Shaping a nanobody against a mycobacterial TPM domain

The starting design is a 113-residue nanobody that lies across a mostly helical face of a TPM domain-containing protein from Mycobacteriaceae. All structures and binding effects described here come from computational prediction, not from laboratory measurement.

Target sequence, possibly one domain of the protein: MTLAQAVTDSTGALSSEQIAEVKSTVKSLQAARDVRLWVVYVDAFNVPPGEWARKTLSLTNMGERDAILAVATKQRKYAFLVAPAAGNRQAVDDMRINTIEPKLRDGDFAGAAVAAATGLQTLS

Starting nanobody: DVQLVESGGGLVQPGGSLRLSCAASESIGSSHSMAWYRQGPGEQRELVAVILSSGTTVYADSVKGRFTISRDNAKNMVYLLMSNLRPEDTAVYYCNRPGGGPWGQGTQVTVSS

Residues are numbered sequentially along each chain, not by an antibody scheme. In CDR2, the binder's V50, L52 and V58 gather around target V114, while its T56 and T57 reach target K103 and D108. Binder S33 in CDR1 and S53 in CDR2 hydrogen bond to target E21. CDR3 meets target S24, T25 and K27, and framework residues cover target S28, T118, Q121 and T122. Each step mutates the best design so far, called the baseline.

Problem: Should I prioritize V58D when choosing which binders to make?

Solution: No, predicted binding falls sharply. Binder V58 rests against target V114, A115 and T118, and with aspartate there the nanobody has no reliable placement. The likely cost is burying a charge on a largely nonpolar stretch of helix. The starting design remains the baseline.

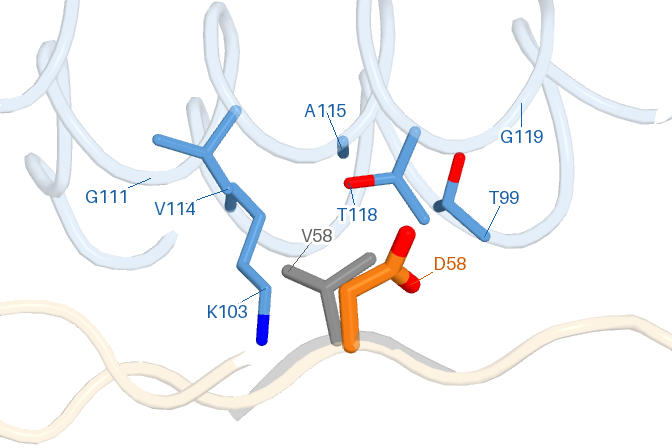
V58D with target V114, A115 and T118, showing the old side chain in gray, the new one in orange and target residues in blue. These views use one predicted model apiece and draw its polar contacts as dashes; the discussion ignores those that don't recur across predictions.

Problem: What verdict would you give V50I+L52Y+G99D for binding the target?

Solution: Unfavourable; modelled binding goes far down. In the baseline, binder V50 touches target V114, binder L52 fits against target E21, A110 and V114, and binder G99 makes a backbone hydrogen bond with target K27. The variant cannot be placed with confidence. Larger side chains may crowd target V114, but no single mutation can be blamed.

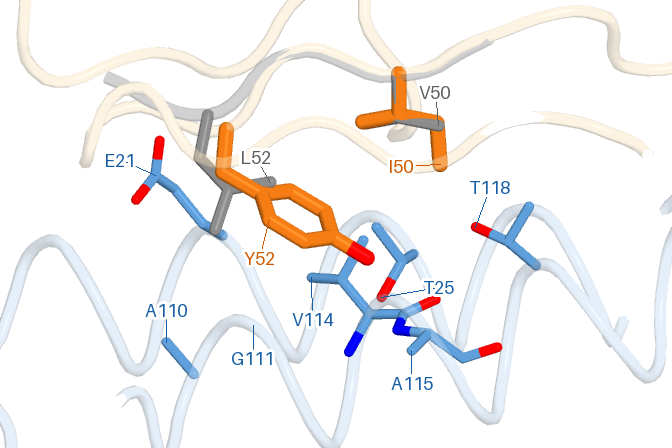
V50I and L52Y with target E21, A110 and V114.

Problem: Would T57F+P98L hurt how this binder sticks to the target?

Solution: Yes, it is predicted to hurt badly. Binder T57 has a backbone hydrogen bond with target K103, and P98 in CDR3 leans on target S24 and T25. The mutations add hydrophobic bulk at two separate sites, and without a dependable complex it is unclear which one does the damage.

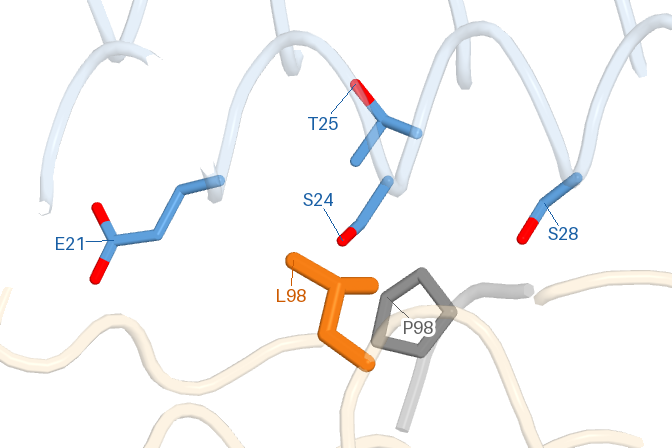
P98L with target E21, S24, T25 and S28.

Problem: Does S33N deserve priority among the binders to make?

Solution: No, expected binding drops steeply. Binder S33 holds target E21 through both backbone and side-chain hydrogen bonds. Asparagine can also donate hydrogen bonds, yet no convincing bound arrangement emerges, which suggests there is too little room for its longer side chain.

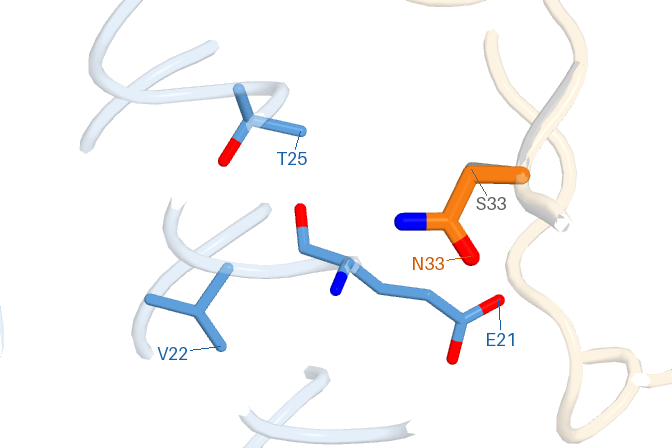
S33N with target E21, V22 and T25.

Problem: What is the verdict on T56S+T57S?

Solution: Favourable; predicted binding goes up. Binder T56 lies against target K103 and hydrogen bonds to target D108, whereas S56 hydrogen bonds to both. Binder position 57 keeps its backbone bond with the same lysine. Serine retains threonine's hydroxyl without the methyl group, which may let position 56 settle better between the two charged residues, though the gain belongs to the pair. Both mutations enter the baseline.

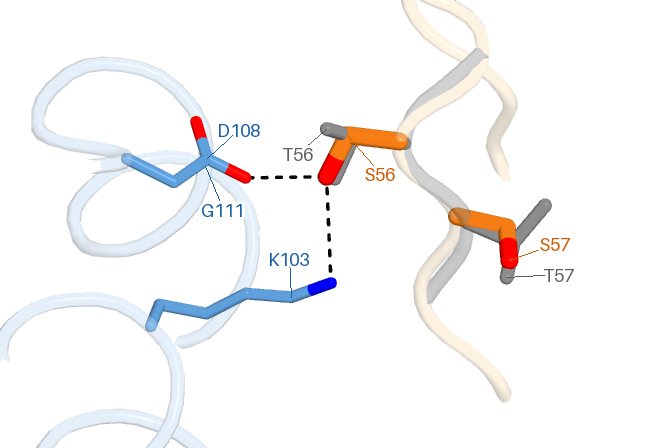
T56S+T57S with target K103, D108 and G111.

Problem: Would V58I+Y59L weaken the binder's hold?

Solution: Yes, a large loss is predicted. Binder V58 sits on target V114, A115 and T118, while its neighbour Y59 only grazes that threonine. The variant finds no trustworthy position. Even one extra carbon at 58 may be too much, or the tyrosine may help support CDR2; this step cannot separate the two.

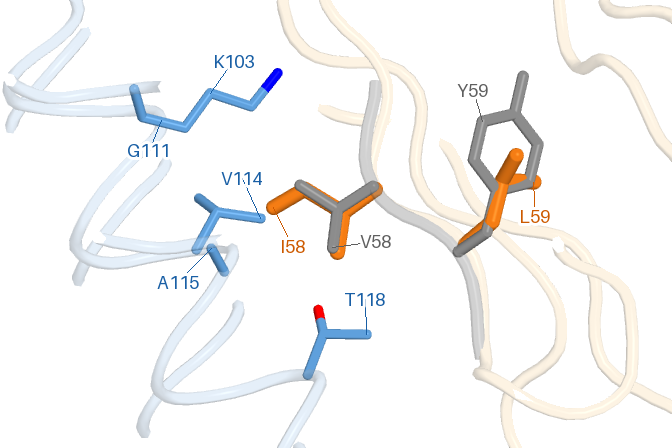
V58I+Y59L with target V114, A115 and T118.

Problem: Should I put V50F+L52Q+S57N high on my list?

Solution: No, computed binding is far weaker, and the binding geometry becomes uncertain. Binder V50 and L52 normally cover target V114, and binder S57 has the backbone bond with target K103. A bulky ring and a polar amide plausibly suit the patch around that valine poorly, although S57N could contribute too.

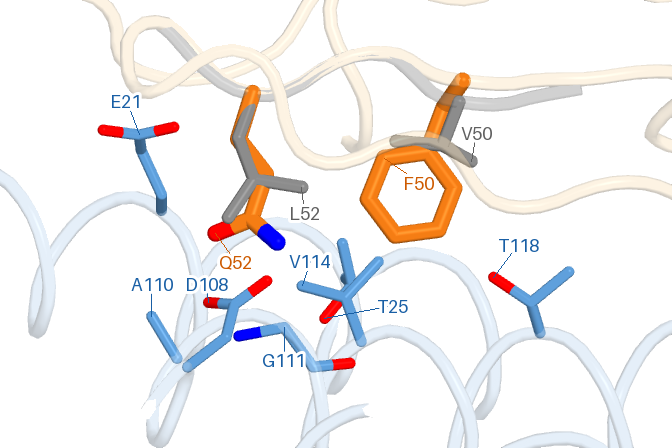
V50F and L52Q with target E21, A110 and V114.

Problem: How would you judge L52N for binding the target?

Solution: Unfavourable; predicted binding falls a long way, leaving no well-defined complex. Binder L52 spans target E21, A110 and V114. Asparagine is branched much like leucine but is polar, so this single mutation suggests that the position depends on nonpolar contact.

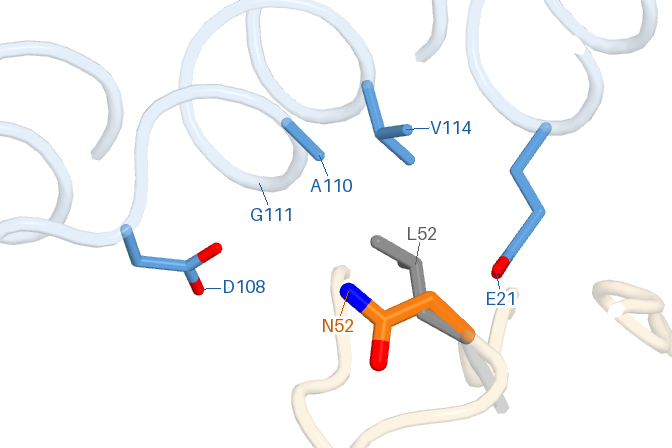
L52N with target E21, A110, G111 and V114.

Problem: Would V50Q+P98A hurt binding?

Solution: Yes, it is expected to hurt greatly. Binder V50 contacts target V114, while binder P98 rests on target S24 and T25 and has a backbone hydrogen bond with that serine. The variant's contacts are too uncertain to read. Glutamine brings polarity to a hydrophobic spot and alanine gives up proline's rigidity, and either could matter.

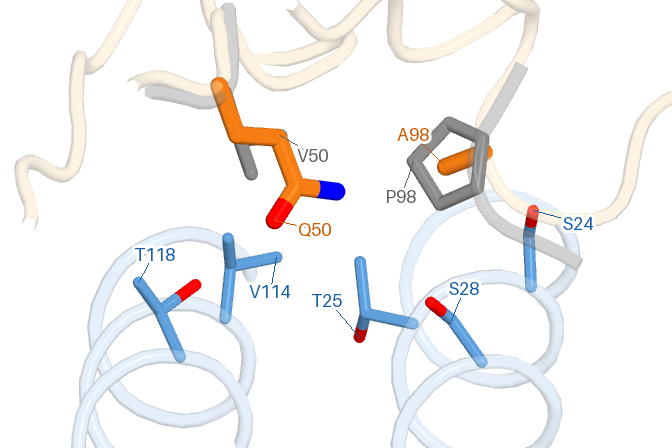
V50Q+P98A with target S24, T25 and V114.

Problem: Should I prioritize S57D?

Solution: Yes, predicted binding rises. Binder D57 keeps the backbone hydrogen bond with target K103, while binder P98 loses its packing against target S24. These contacts do not explain the gain, but a negative charge near the lysine is a reasonable guess at the cause. S57D is carried forward, so the baseline now has S56 and D57.

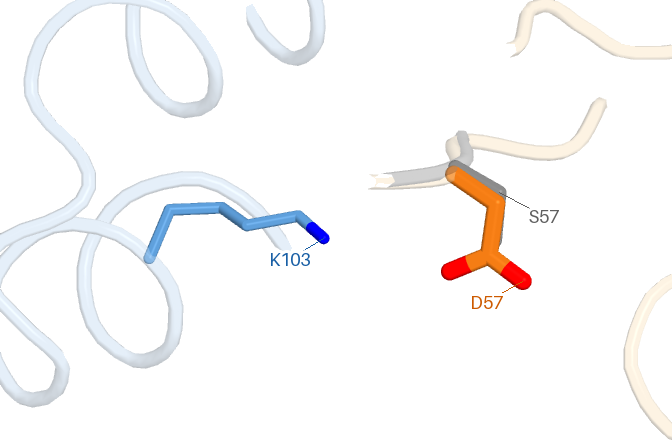
S57D with target K103.

Problem: What verdict would you give S56R?

Solution: Unfavourable; modelled binding is much worse. Binder S56 hydrogen bonds to target K103 and D108. Arginine could in principle pair with the aspartate, but no reliable complex appears. It is probably too long for the site, and it also puts a positive charge beside the lysine.

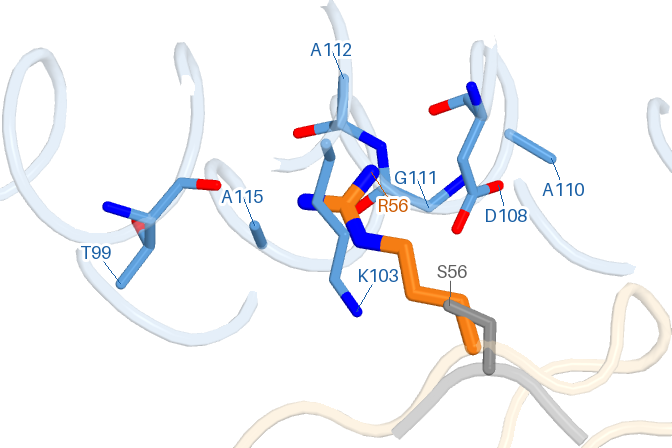
S56R with target K103, D108 and G111.

Problem: Would G99Q hurt how the nanobody sticks?

Solution: No, the prediction shows no real effect. Binder G99 only brushes target S24, K27 and S28 in this baseline. Glutamine settles against that lysine, and binder K64 gains a hydrogen bond to the backbone of target N98. The added contacts bring no clear benefit, so the baseline keeps glycine.

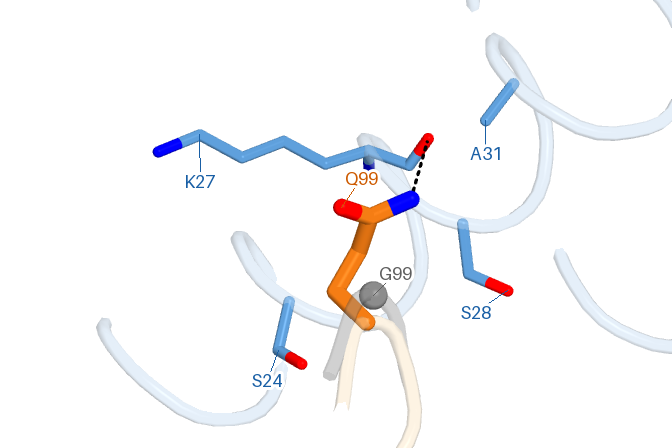
G99Q with target S24, K27, S28 and A31.

Problem: Is L52I+Y59R one to prioritize?

Solution: No, predicted binding falls heavily. Binder I52 still meets target E21, A110 and V114 but misses target G111, which leucine reaches in this baseline. Binder R59 makes no lasting contact, where tyrosine skims target T118. Binder S33 also loses its hydrogen bonds to target E21, so the harm may come partly from a shift that spreads to CDR1. Either mutation could cause it.

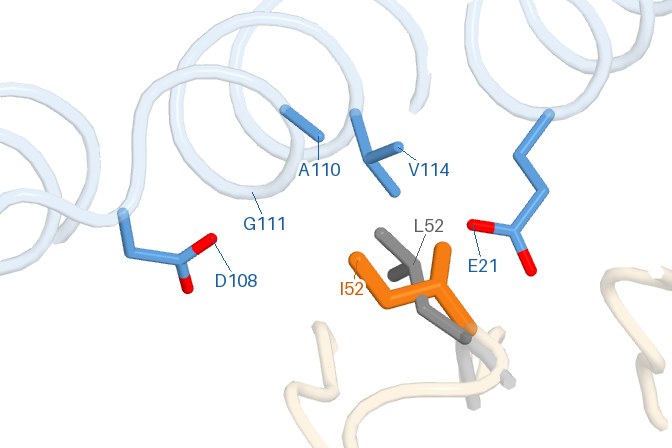
L52I with target E21, A110, G111 and V114.

Problem: What is your verdict on G99I?

Solution: Unfavourable; expected binding goes far down. Binder G99 has only glancing contact with target S24, K27 and S28, yet isoleucine leaves the nanobody without a settled placement. Since glutamine is tolerated, size alone is an unlikely cause. Branching close to the backbone may strain CDR3.

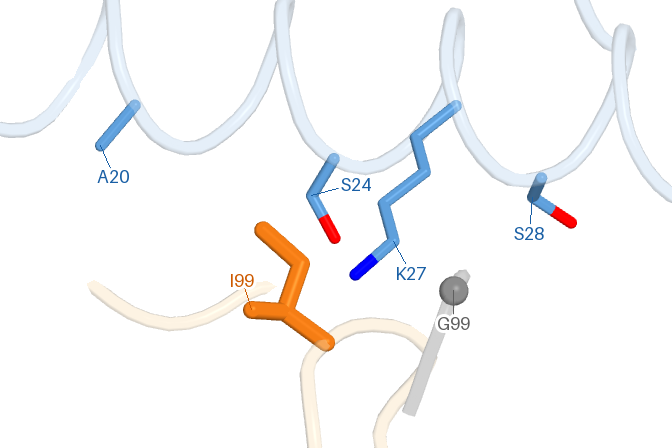
G99I with target A20, S24, K27 and S28.

Problem: Would S53N+D57Y harm the interaction?

Solution: Yes, severe harm is predicted, with no credible bound structure. Binder S53 makes backbone and side-chain hydrogen bonds with target E21, and binder D57 has the backbone bond with target K103. Asparagine may upset the fit at the glutamate, while tyrosine replaces a charge near the lysine with a large ring. Their shares of the loss are unknown.

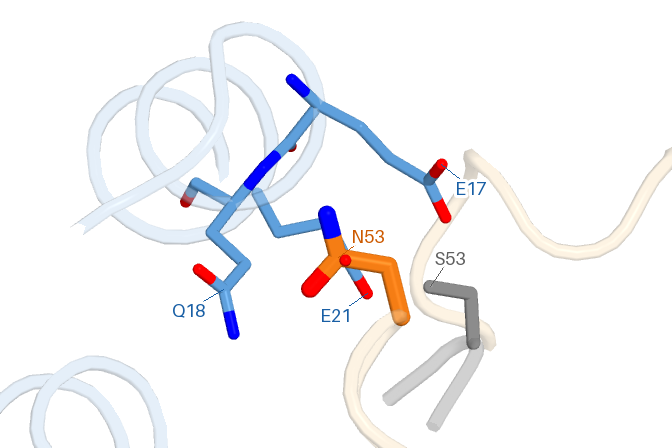
S53N with target E17, Q18 and E21.

Problem: Should S33H be a priority to make?

Solution: No, computed binding drops a great deal. Histidine puts a ring where binder S33 hydrogen bonds to target E21, and the complex can no longer be modelled with confidence. As with asparagine, the simplest inference is a shortage of space.

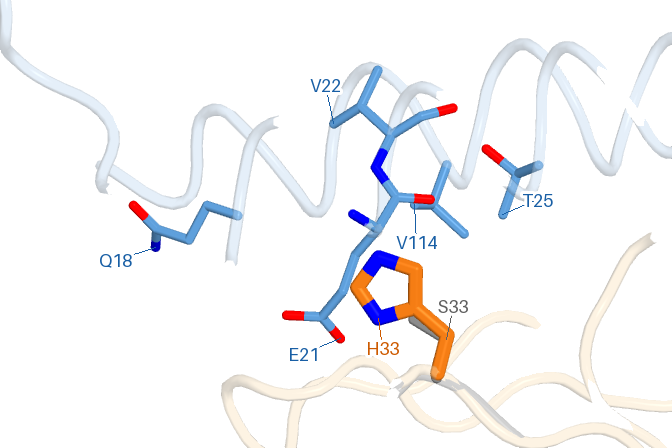
S33H with target E21, V22, T25 and V114.

Problem: How would you rate S56L for binding the target?

Solution: Unfavourable; predicted binding is far lower, and the binder's position is unresolved. Leucine lacks the hydroxyl that lets binder S56 bond to target K103 and D108. Together with the arginine result, this points to a site suited to a small polar side chain.

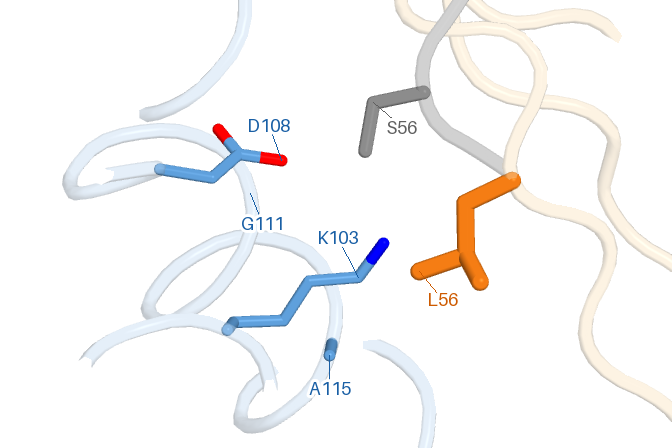
S56L with target K103, D108, G111 and A115.

Problem: Would D57T+P98L hurt the binder's grip?

Solution: No, modelled binding is about the same. Binder T57 retains the backbone bond with target K103. Binder L98 lies against target S24 and T25, where proline has a backbone bond with the first and touches the second. Binder L47 loses contact with target T122. Opposing effects could be cancelling, but leucine's acceptance here hints that T57F is the trouble in T57F+P98L. The baseline is unchanged.

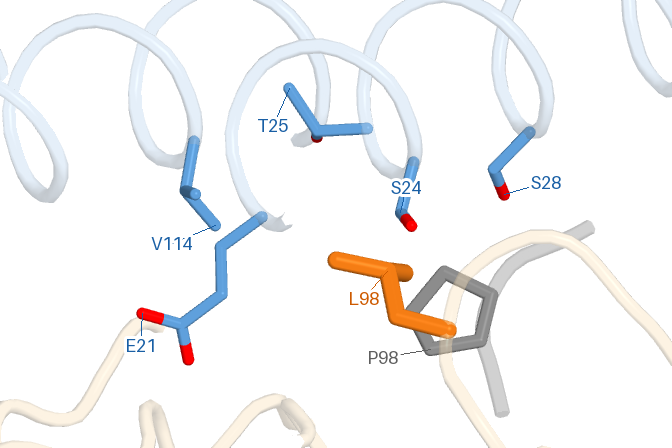
P98L with target S24, T25, S28 and V114.

Problem: Should I prioritize G29F+S33A+P98I when choosing what to make?

Solution: Yes, predicted binding rises. Binder A33 gives up the side-chain hydrogen bond to target E21, but keeps the backbone bond and nestles against that residue. Binder I98 trades proline's backbone bond with target S24 for packing there, and still touches target T25. Binder position 29 has no stable target contact before or after, and binder L47 loses contact with target T118. Closer nonpolar fit along the helix may explain the gain, though no mutation is isolated. All three join the baseline.

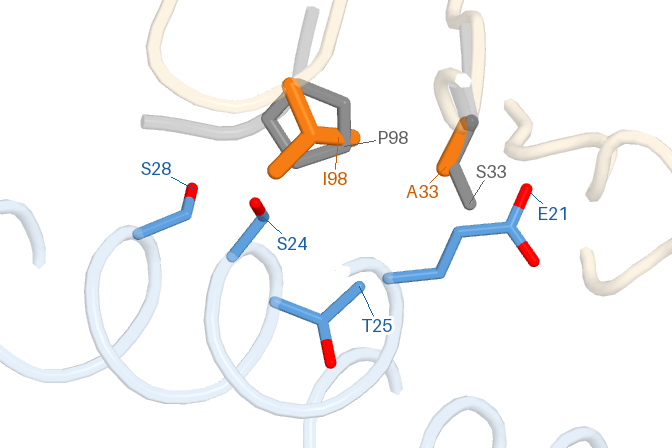
S33A and P98I with target E21, S24, T25 and S28.

This design is the best overall. It carries G29F+S33A+T56S+T57D+P98I relative to the start and is predicted to bind far better. In its confidently modelled interface, binder D57 forms a salt bridge with target K103, and binder S31 and S53 hydrogen bond to target E17.

Final nanobody: DVQLVESGGGLVQPGGSLRLSCAASESIFSSHAMAWYRQGPGEQRELVAVILSSGSDVYADSVKGRFTISRDNAKNMVYLLMSNLRPEDTAVYYCNRIGGGPWGQGTQVTVSS

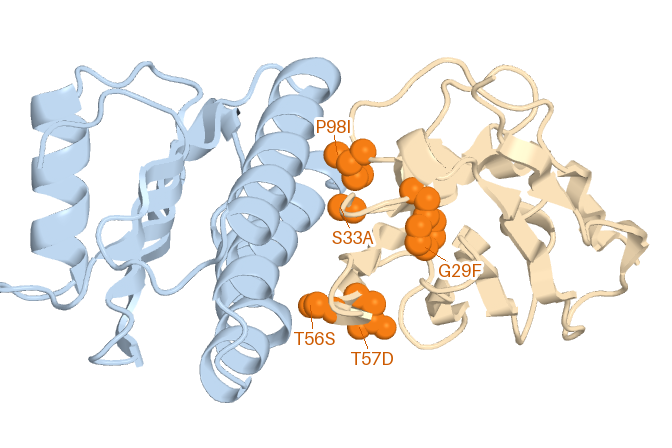
The final complex, with the target in pale blue, the binder in pale orange and side chains that differ from the start as orange spheres.

The predictions favor a binder that covers the patch around target V114 with closely fitted aliphatic side chains: V50, L52 and V58. Near target E21 they favor small residues, with alanine or serine at binder position 33 and serine retained at 53. Target K103 and D108 are best served by serine at binder 56 and aspartate at 57, although threonine at 57 does about as well alongside L98. Binder position 98 can present proline, leucine or isoleucine to target S24 and T25, with isoleutine in the best combination, and binder 99 accepts glycine or glutamine.

The clearest things to avoid in the binder are aspartate at 58, asparagine at 52, larger side chains at 33 and 56, and isoleucine at 99. Aromatic residues at 57 and replacements at 50, 53 or 59 appear only in poorly predicted combinations, so they call for caution without being individually ruled out.